# Editing a minibinder against a MEKHLA domain protein

The target was a MEKHLA domain-containing protein from Pseudomonadota.

Target sequence: MPSSLPCDAPPCDAVPDERLRLIVDSYRRLTGKELLDEIPDNDEALHHPLWNAPRAIVAHGTEADPVFFYGNRLALELFEMSFEDFTRLPSRFSAEPLERDARARLLERVARQDYVDDYAGVRISGKGKRFMIEAATVWNLIDEAGNHRGQAATFSDWRAL

The starting binder was a helical miniprotein of 84 residues.

Starting sequence: MMEFMKLAIFMSEYKREGAEYMSEEQREQFEELWQRLEELEEKFFSYRRENGGEFNPEEERELERELEELKEEFEEFIEEAAEQ

Backbone model:
């Protein structure tokens, strides 16, 4: 086993390459747009451009209470959490309790549709700072067999509250 | 809030990984602890919403005390469950 990853380093060994590819490929298939300016064909090469993207990118899995499995550098800075803690957190805890019904209805809408690109809502950092995300895109992660593997979100606009 | 997030992670992992080892009585006990976590979360968020993200020092100490009490009770729950 390689040594444990540093909390703040790119998580090259923490997320299987195929899950990162799924984030990028599902975005393209469902929205018709590219998530990154340049998308490498080599799956291993995805780690750095996703990590360094000038937009927040997060994803959660398919658990009954879904847990984040990825958050890029910008997302972790906004949520003020280490990658290790973020990827152990059920994703609903990133939303204010009053926002949770609205978030659940959004996720149900996304599950029935391919994606939404107009989500706005209040999020909470690990240190309790409230911020509003605006015009977020939320999409399903669908593998090549058509199986649902989670959902992802990306946004470029936010403001402190 | 960081301490709240860490406790939420801890309890969530136990719920996900330990559910098959819990008796019905243990599941009921865990659910009561879980409800207290959610109530405490609401107190943290309501206060921050109303006070622009800043705590009154006395209210902050009270919320942190409640959080520490919940953590201690959860740790006792784990110890008792492991003895069975």
């Amino acid at each position: 086993m390689p040594s444990s990853l540093p909390c703040d380093a790119p998580p090259c060994d923490a997320v299987p390459d195929e899950r990162l590819r799924l984030i990028v490929d599902s975005y393209r298939r469902l929205t018709g747009k590219e998530l990154l300016d340049e998308i490498p064909d080599n799956d291993e090469a995805l780690h750095h451009p996703l990590w360094n993207a000038p937009r927040a990118i997060v994803a959660h899995g398919t658990e009954a209470d879904p847990v984040f499995f990825y958050g890029n550098r910008l997302a972790l800075e906004l949520f003020e959490m280490s990658f290790e803690d973020f990827t152990r957190l059920p994703s609903r805890f990133s939303a204010e309790p009053l926002e949770r019904d609205a978030r659940a209805r959004l996720l149900e809408r996304v599950a029935r549709q391919d994606y939404v690109d107009d989500y706005a809502g209040v999020r909470i950092s690990g240190k309790g700072k409230r911020f509003m995300i605006e015009a977020a895109t939320v999409w399903n992660l669908i593998d090549e067999a058509g199986n649902h593997r989670g959902q992802a979100a990306t946004f470029s606009d936010w403001r402190a509250l | 809030m960081m301490e709240f997030m860490k406790l939420a992670i801890f309890m969530s992992e136990y719920k996900r990984e330990g559910a098959e080892y819990m008796s019905e009585e243990q599941r009921e006990q865990f659910e009561e602890l879980w409800q207290r976590l959610e109530e405490l979360e609401e107190k943290f968020f309501s206060y921050r919403r109303e006070n622009g993200g800043e705590f009154n020092p006395e209210e902050e100490r009270e919320l942190e005390r409640e959080l520490e009490e919940l953590k201690e009770e959860f740790e006792e729950f784990i110890e008792e469950a492991a003895e069975q």

The site on the target combined helical residues such as Asp85, Arg88, Arg92 and Phe93, loop residues such as Met81, Leu89, Pro97 and Gly126, and strand residues such as Ile124 and Gly128. The binder faced it with its first two helices. All structures were computed, and all effects on binding were predicted from those modelled interfaces rather than measured.

## 1. E41Y

The E41Y mutant looked like a large improvement in predicted binding. In the binder's second helix, Glu41 had rested against target Phe93 and Pro97 and formed a salt bridge with target Arg100. Tyrosine gave up that bridge but kept the packing, reached target Ile124 and hydrogen-bonded to the backbone of target Ala95. An aromatic ring with a polar tip probably suited this largely nonpolar patch better than a carboxylate did. The mutant became the best design so far.

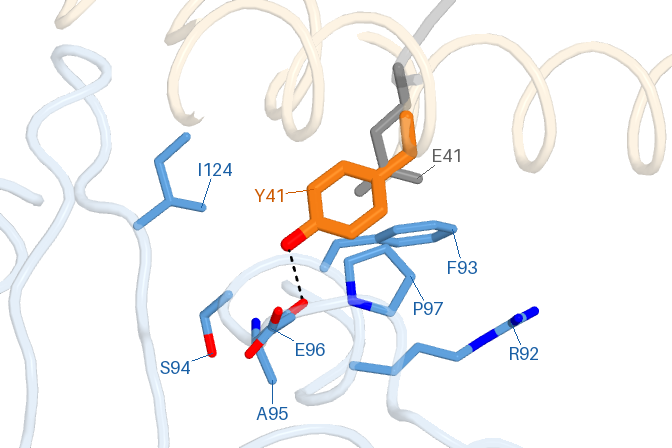
The E41Y edit, with the old side chain in gray, the new one in orange and target residues, including Phe93, Ala95, Pro97 and Ile124, in blue. These views use one predicted model apiece and draw its polar contacts as dashes; the text goes by what most predictions agree on, which may be fewer bonds.

## 2. R16E

The R16E mutant was predicted to bind about as well as the best design so far. Binder Arg16, in the first helix, had only grazed target Val67 and Arg88, and glutamate only grazed target Glu63. With so little contact, reversing the charge apparently mattered little. The edit was not kept.

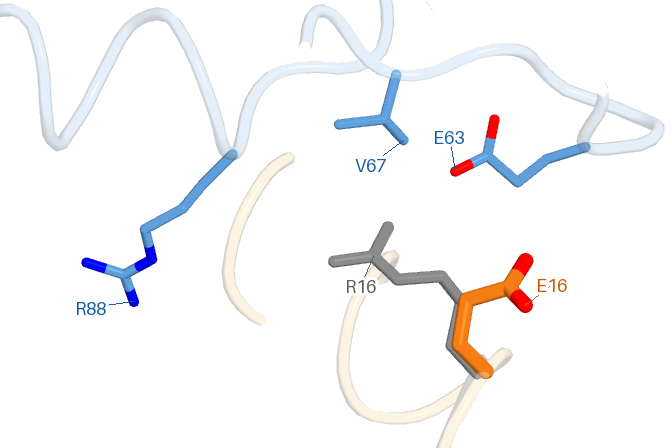
The R16E edit beside target Glu63, Val67 and Arg88.

## 3. A8S/E13Q/F45M

Compared with the best design so far, A8S/E13Q/F45M was predicted to reduce affinity sharply. In the binder's first helix, Ser8 still touched target Phe93, but Gln13 lost the salt bridge that glutamate had made with target Arg88. In the second, Phe45 had covered target Ala95, Glu96, Pro97, Val122 and Ile124, whereas methionine reached only Ile124. Lost packing and lost charge pairing were both plausible causes, but their effects could not be separated. All three edits were dropped.

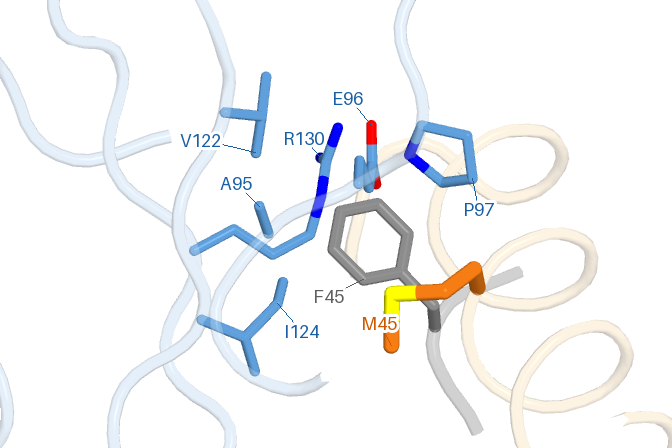
The F45M edit with target Ala95, Glu96, Pro97, Val122 and Ile124.

## 4. M5K

M5K looked like a large step backward in predicted binding and was discarded. Binder Met5, early in the first helix, had nestled against target Met81, Leu89 and Gly126. Lysine kept those contacts and added a hydrogen bond to the backbone of target Ile124, but binder Tyr41 and Arg48 lost their packing on that residue. A charge in this greasy recess may have been costly, and the neighboring packing seemed to suffer too.

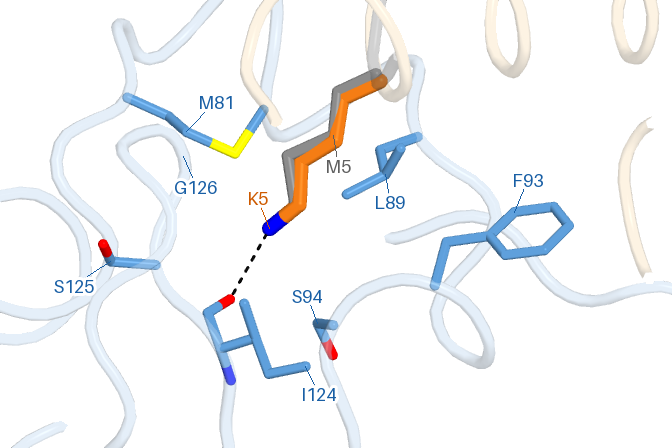
The M5K edit among target Met81, Leu89, Ile124 and Gly126.

## 5. R48Y

The R48Y mutant was predicted to bind the target better. Binder Arg48, late in the second helix, had lain against target Ile124, Gly128 and Arg130. Tyrosine kept the contacts with Ile124 and Gly128, and elsewhere binder Met2 gained contact with target Asp85. A flat ring may have fitted the strand surface better while also removing a positive charge from beside target Arg130. This became the best design so far, carrying E41Y/R48Y.

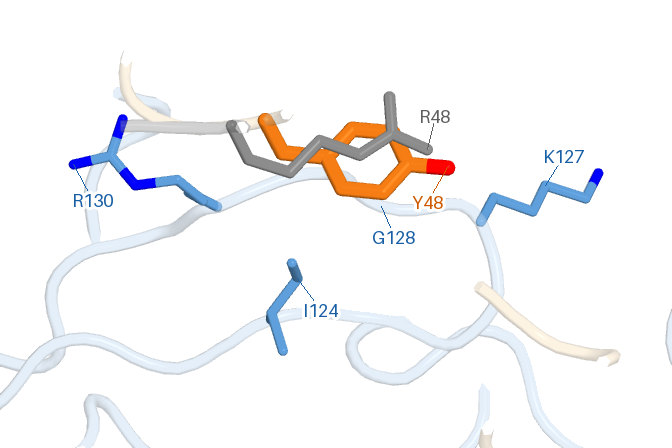
The R48Y edit near target Ile124, Gly128 and Arg130.

## 6. A8Q

A8Q was predicted to weaken affinity greatly and was not kept. Binder Ala8 sat against target Phe93, as did the glutamine that replaced it. However, binder Phe4 and Leu37 lost contact with that ring, and binder Met5 lost target Leu89. Some contacts appeared elsewhere, but the longer, polar side chain probably crowded a tightly packed spot.

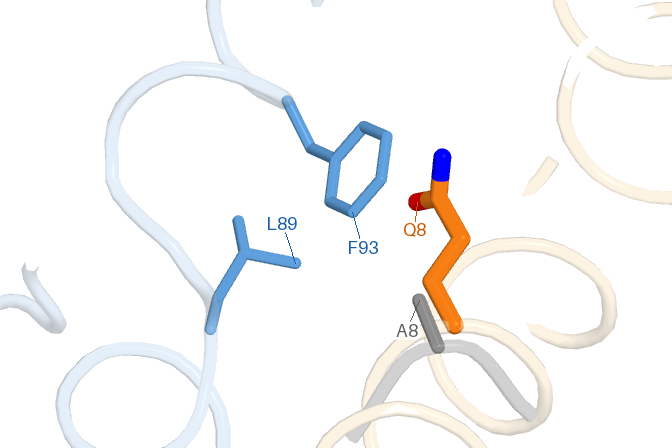
The A8Q edit next to target Leu89 and Phe93.

## 7. Y41H

The Y41H mutant looked like a step backward in modelled binding. At binder position 41, histidine still lay against target Phe93 and Pro97, and it hydrogen-bonded to target Arg100 and the backbones of Phe93 and Ala95. Unlike tyrosine, it did not pack against target Ile124 or Ala95. The extra hydrogen bonding apparently could not make up for a smaller, more polar ring, so Tyr41 stayed.

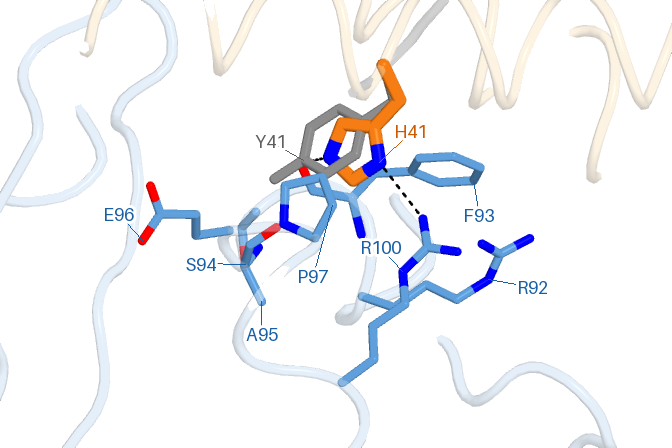
The Y41H edit with target Phe93, Ala95, Pro97 and Arg100.

## 8. M2T

M2T was expected to bind the target less well and was set aside. At the start of the binder's first helix, Met2 had touched target Met81, Asp85 and Gly126. Threonine preserved the backbone-to-backbone hydrogen bond with Gly126 but packed only against target Lys127. Binder Met1 shifted toward target Met81 and Asp85, leaving Ile124, Gly126 and Gly128. The short, branched side chain probably lacked the reach to hold this end in place.

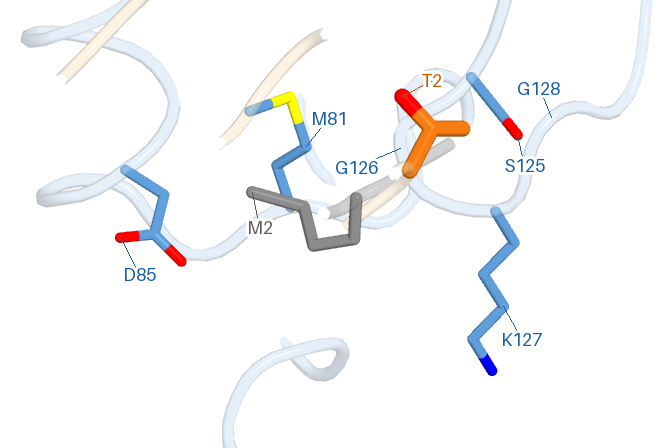
The M2T edit near target Met81, Asp85, Gly126 and Lys127.

## 9. Y41W

Against the best design so far, Y41W was predicted to reduce affinity. Tryptophan at binder position 41 still met target Phe93 and Ile124, but it lost the packing on target Ala95 and Pro97 and the hydrogen bond to the Ala95 backbone. Together with the histidine result, this suggested that tyrosine's shape and hydroxyl mattered beyond its being aromatic. The edit was dropped.

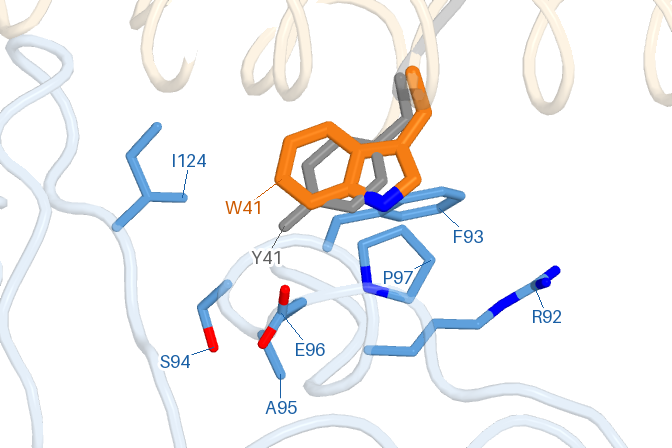
The Y41W edit with target Phe93, Ala95, Pro97 and Ile124.

## 10. M5Y

M5Y looked like a major setback for predicted binding and was not carried forward. Like lysine, tyrosine at binder position 5 retained the contacts with target Met81, Leu89 and Gly126 and hydrogen-bonded to the backbone of target Ile124. Once again, binder Tyr41 lost its contact with Ile124. Since tyrosine is uncharged, charge alone could not explain both results. A polar tip entering this recess may have disturbed the surrounding fit.

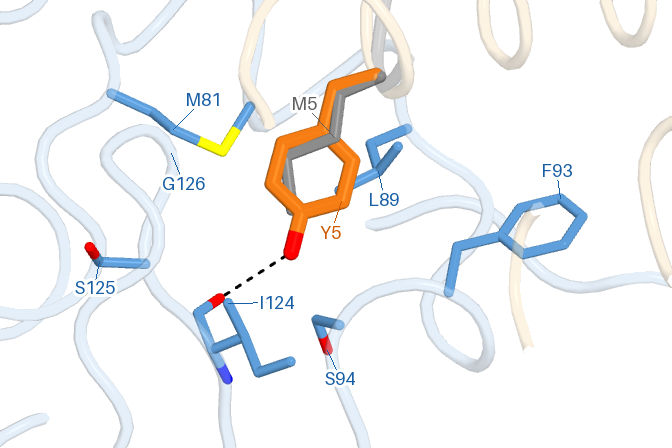
The M5Y edit among target Met81, Leu89, Ile124 and Gly126.

## 11. W34Y/E38L/I78V

The W34Y/E38L/I78V mutant was predicted to bind about the same as the best design so far. In the binder's second helix, Tyr34 exchanged tryptophan's packing on target Phe93 for a hydrogen bond to target Asp65. Leu38 gave up glutamate's salt bridge with target Arg92 but packed against both Arg92 and Phe93. Binder position 78, in the third helix, had no lasting target contact with either side chain. Gains and losses may have cancelled, and the mutant was not kept.

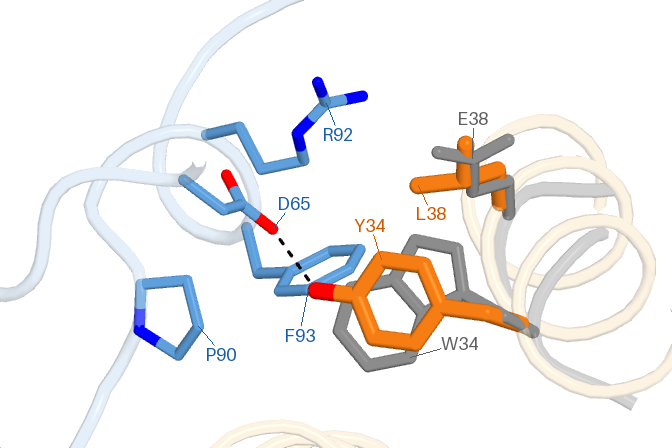
The E38L and W34Y edits with target Asp65, Pro90, Arg92 and Phe93.

## 12. K6R/E13D/E38L

K6R/E13D/E38L was predicted to enhance affinity. In the binder's first helix, Lys6 had only brushed target Asp85, and arginine made no stable contact, while Asp13 preserved the salt bridge to target Arg88. Binder Leu38 again traded a salt bridge for packing on target Arg92 and Phe93. Elsewhere, binder Arg16 paired with target Glu63 and touched Val67, and binder Trp34 hydrogen-bonded to target Asp65.

This wider engagement may have explained the gain, but no single edit could be credited. All three joined E41Y/R48Y in the best design so far.

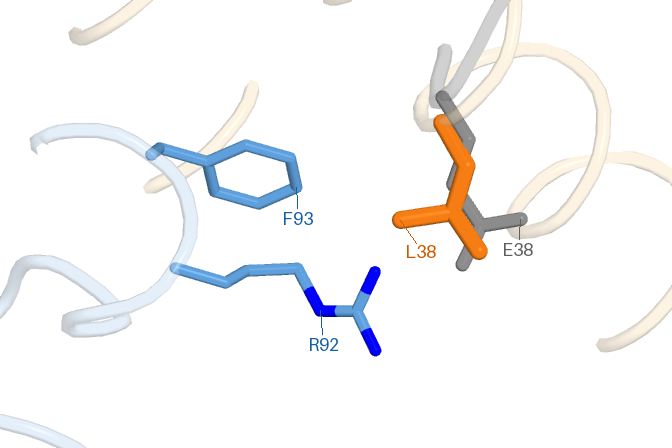
The E38L edit beside target Arg92 and Phe93.

## 13. W34Y

On its own, W34Y looked like a wash for predicted binding. Tyrosine at binder position 34 reproduced tryptophan's hydrogen bond to target Asp65 and its packing on target Asp65 and Phe93. Either aromatic hydrogen-bond donor seemed able to fill the role, and Trp34 remained.

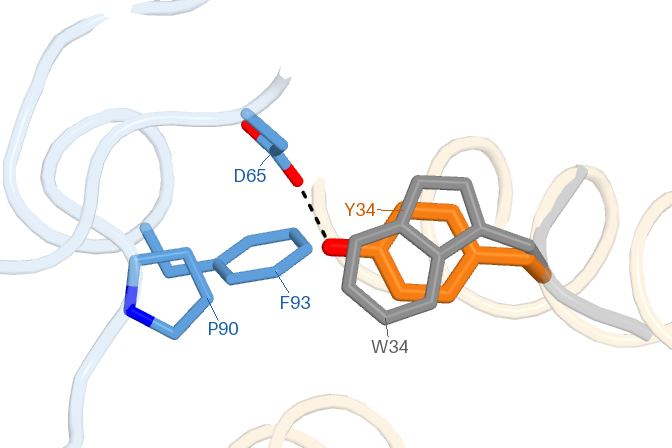
The W34Y edit with target Asp65, Pro90 and Phe93.

## 14. M2Q/M5Q/L38Y

The M2Q/M5Q/L38Y mutant was predicted to bind less well and was dropped. Binder Gln2 left target Met81, Asp85 and Gly126 for Lys127. Binder Gln5 kept target Leu89 and hydrogen-bonded to the backbones of target Phe93 and Ile124, but lost Met81 and Gly126. Binder Tyr38 touched target Arg92 and Phe93, as leucine had. The loss of methionine packing was a likely cause, in line with the earlier single edits, though this mutant could not isolate it.

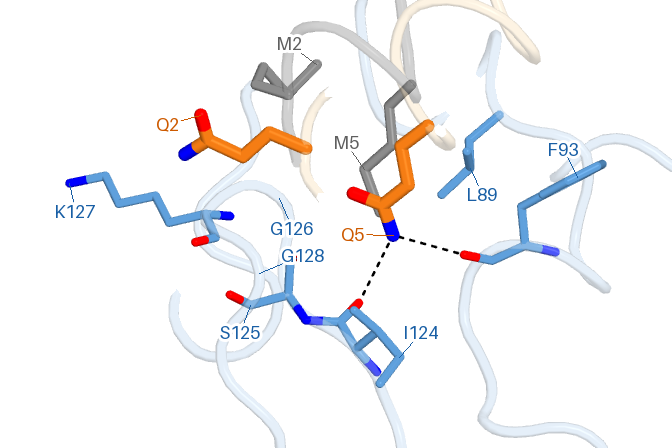
The M5Q and M2Q edits near target Leu89, Phe93, Ile124, Gly126 and Lys127.

## 15. W34R

W34R was predicted to lower affinity substantially and was discarded. Arginine at binder position 34 formed a salt bridge with target Asp65, but it lost tryptophan's packing on target Phe93 and brought a positive charge close to target Arg92. Binder Phe4 also lost contact with Phe93. Given that tyrosine had been tolerated, the position probably favored an uncharged ring over an ion pair.

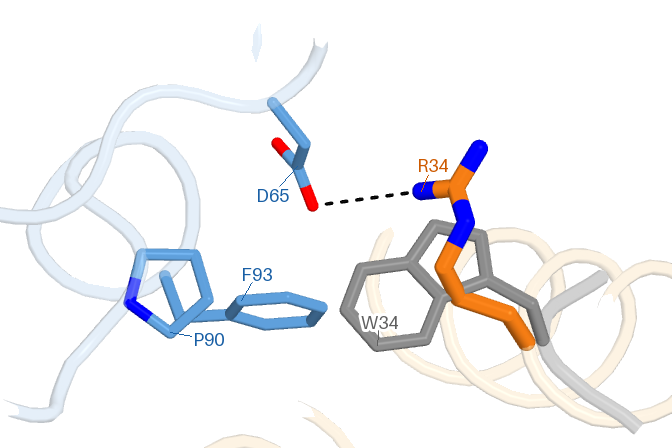
The W34R edit with target Asp65, Pro90 and Phe93.

## 16. F10R

The F10R mutant looked essentially unchanged in predicted binding. Neither phenylalanine nor arginine at binder position 10, in the first helix, made lasting contact with the target. That probably explained why so drastic a change in chemistry had so little effect. The edit was not kept.

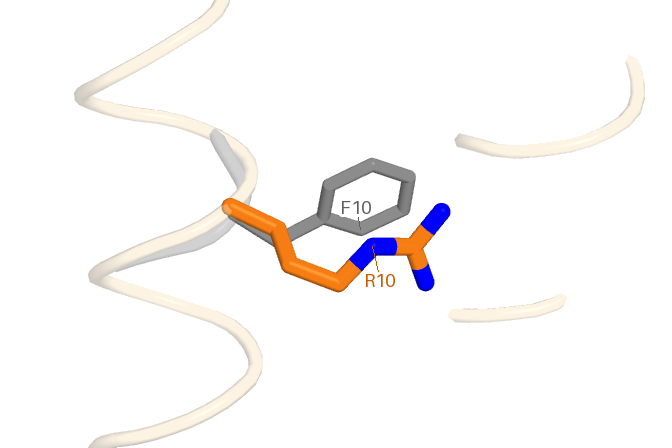
The F10R edit, with no target residue near enough to be drawn.

## 17. R49E

R49E was expected to bind the target about equally well. Binder Arg49, late in the second helix, had leaned against target Arg130. Glutamate kept that contact without forming a salt bridge, and it came near the like charge of target Glu96. With both a basic and an acidic target residue nearby, neither charge seemed to have an advantage. Arg49 stayed.

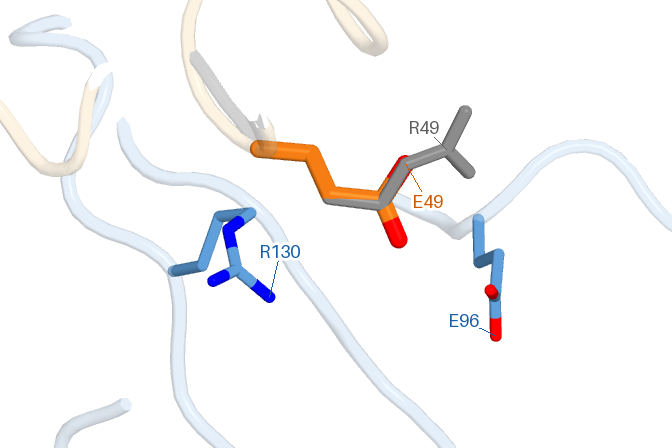
The R49E edit with target Glu96 and Arg130.

## 18. Y41E

Compared with the best design so far, Y41E was predicted to reduce affinity sharply and was not kept. Restoring glutamate at binder position 41 preserved contact with target Phe93 and Pro97, but lost target Ile124 and the hydrogen bonds to the Phe93 and Ala95 backbones. Binder Arg16 also lost its salt bridge with target Glu63, and binder Trp34 let go of target Asp65. The reversal suggested that Tyr41 still anchored the interface after the later edits.

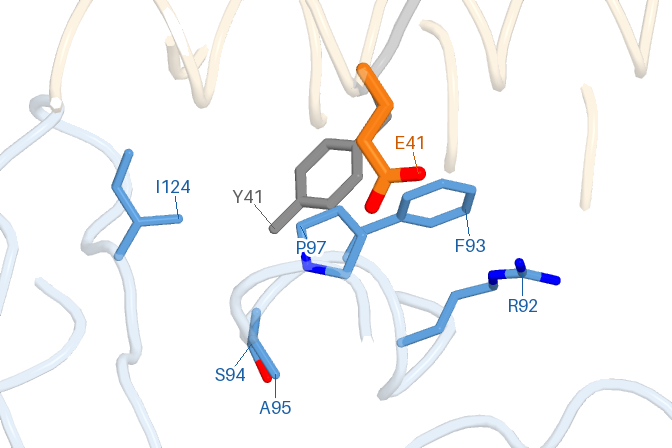
The Y41E edit with target Phe93, Ala95, Pro97 and Ile124.

## The final design

The overall best was mutant 12, carrying K6R/E13D/E38L/E41Y/R48Y. It was predicted to bind far better than the starting design, and its interface was modelled with confidence.

Final sequence: MMEFMRLAIFMSDYKREGAEYMSEEQREQFEELWQRLLELYEKFFSYYRENGGEFNPEEERELERELEELKEEFEEFIEEAAEQ

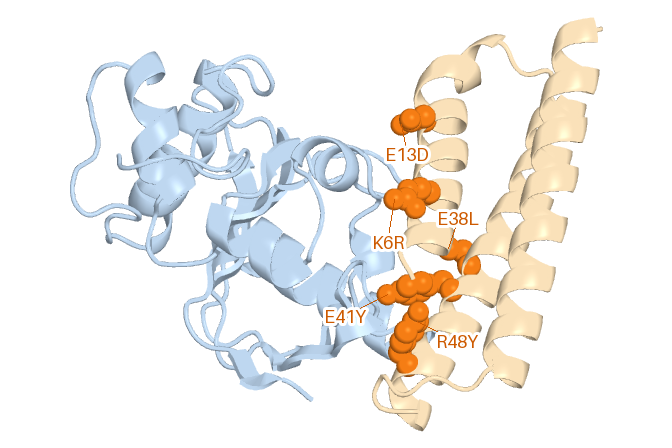
The whole final complex, with the target in pale blue, the binder in pale orange and side chains that differ from the start as orange spheres.

## What the predictions favored for this target

The predictions favored close, mostly nonpolar packing around target Phe93 and Ile124. Binder Tyr41 bridged the two while hydrogen-bonding to the target backbone, and glutamate, histidine and tryptophan all did worse. Binder Phe4, Ala8, Leu37 and Leu38 also surrounded Phe93, with position 8 apparently needing to stay small. Position 34 accepted tryptophan or tyrosine, each able to touch Phe93 and hydrogen-bond to target Asp65.

Along the target's strands, tyrosine was preferred to arginine at binder position 48. Binder Phe45 covered target Pro97 and Ile124, though it was never edited alone. Flexible, nonpolar methionines were favored at binder positions 2 and 5, against target Met81 and Gly126.

Salt bridges lined the edge, joining binder Asp13, Lys15 and Arg16 to target Arg88, Asp65 and Glu63, respectively, but their individual value was not established. Binder positions 10 and 49 tolerated the changes tried.

The predictions argued against polar tips at binder position 5, shortening position 2, a long polar side chain at position 8 and arginine at position 34. Across these mutants, a new hydrogen bond or salt bridge seldom made up for disturbed packing in the center of the site.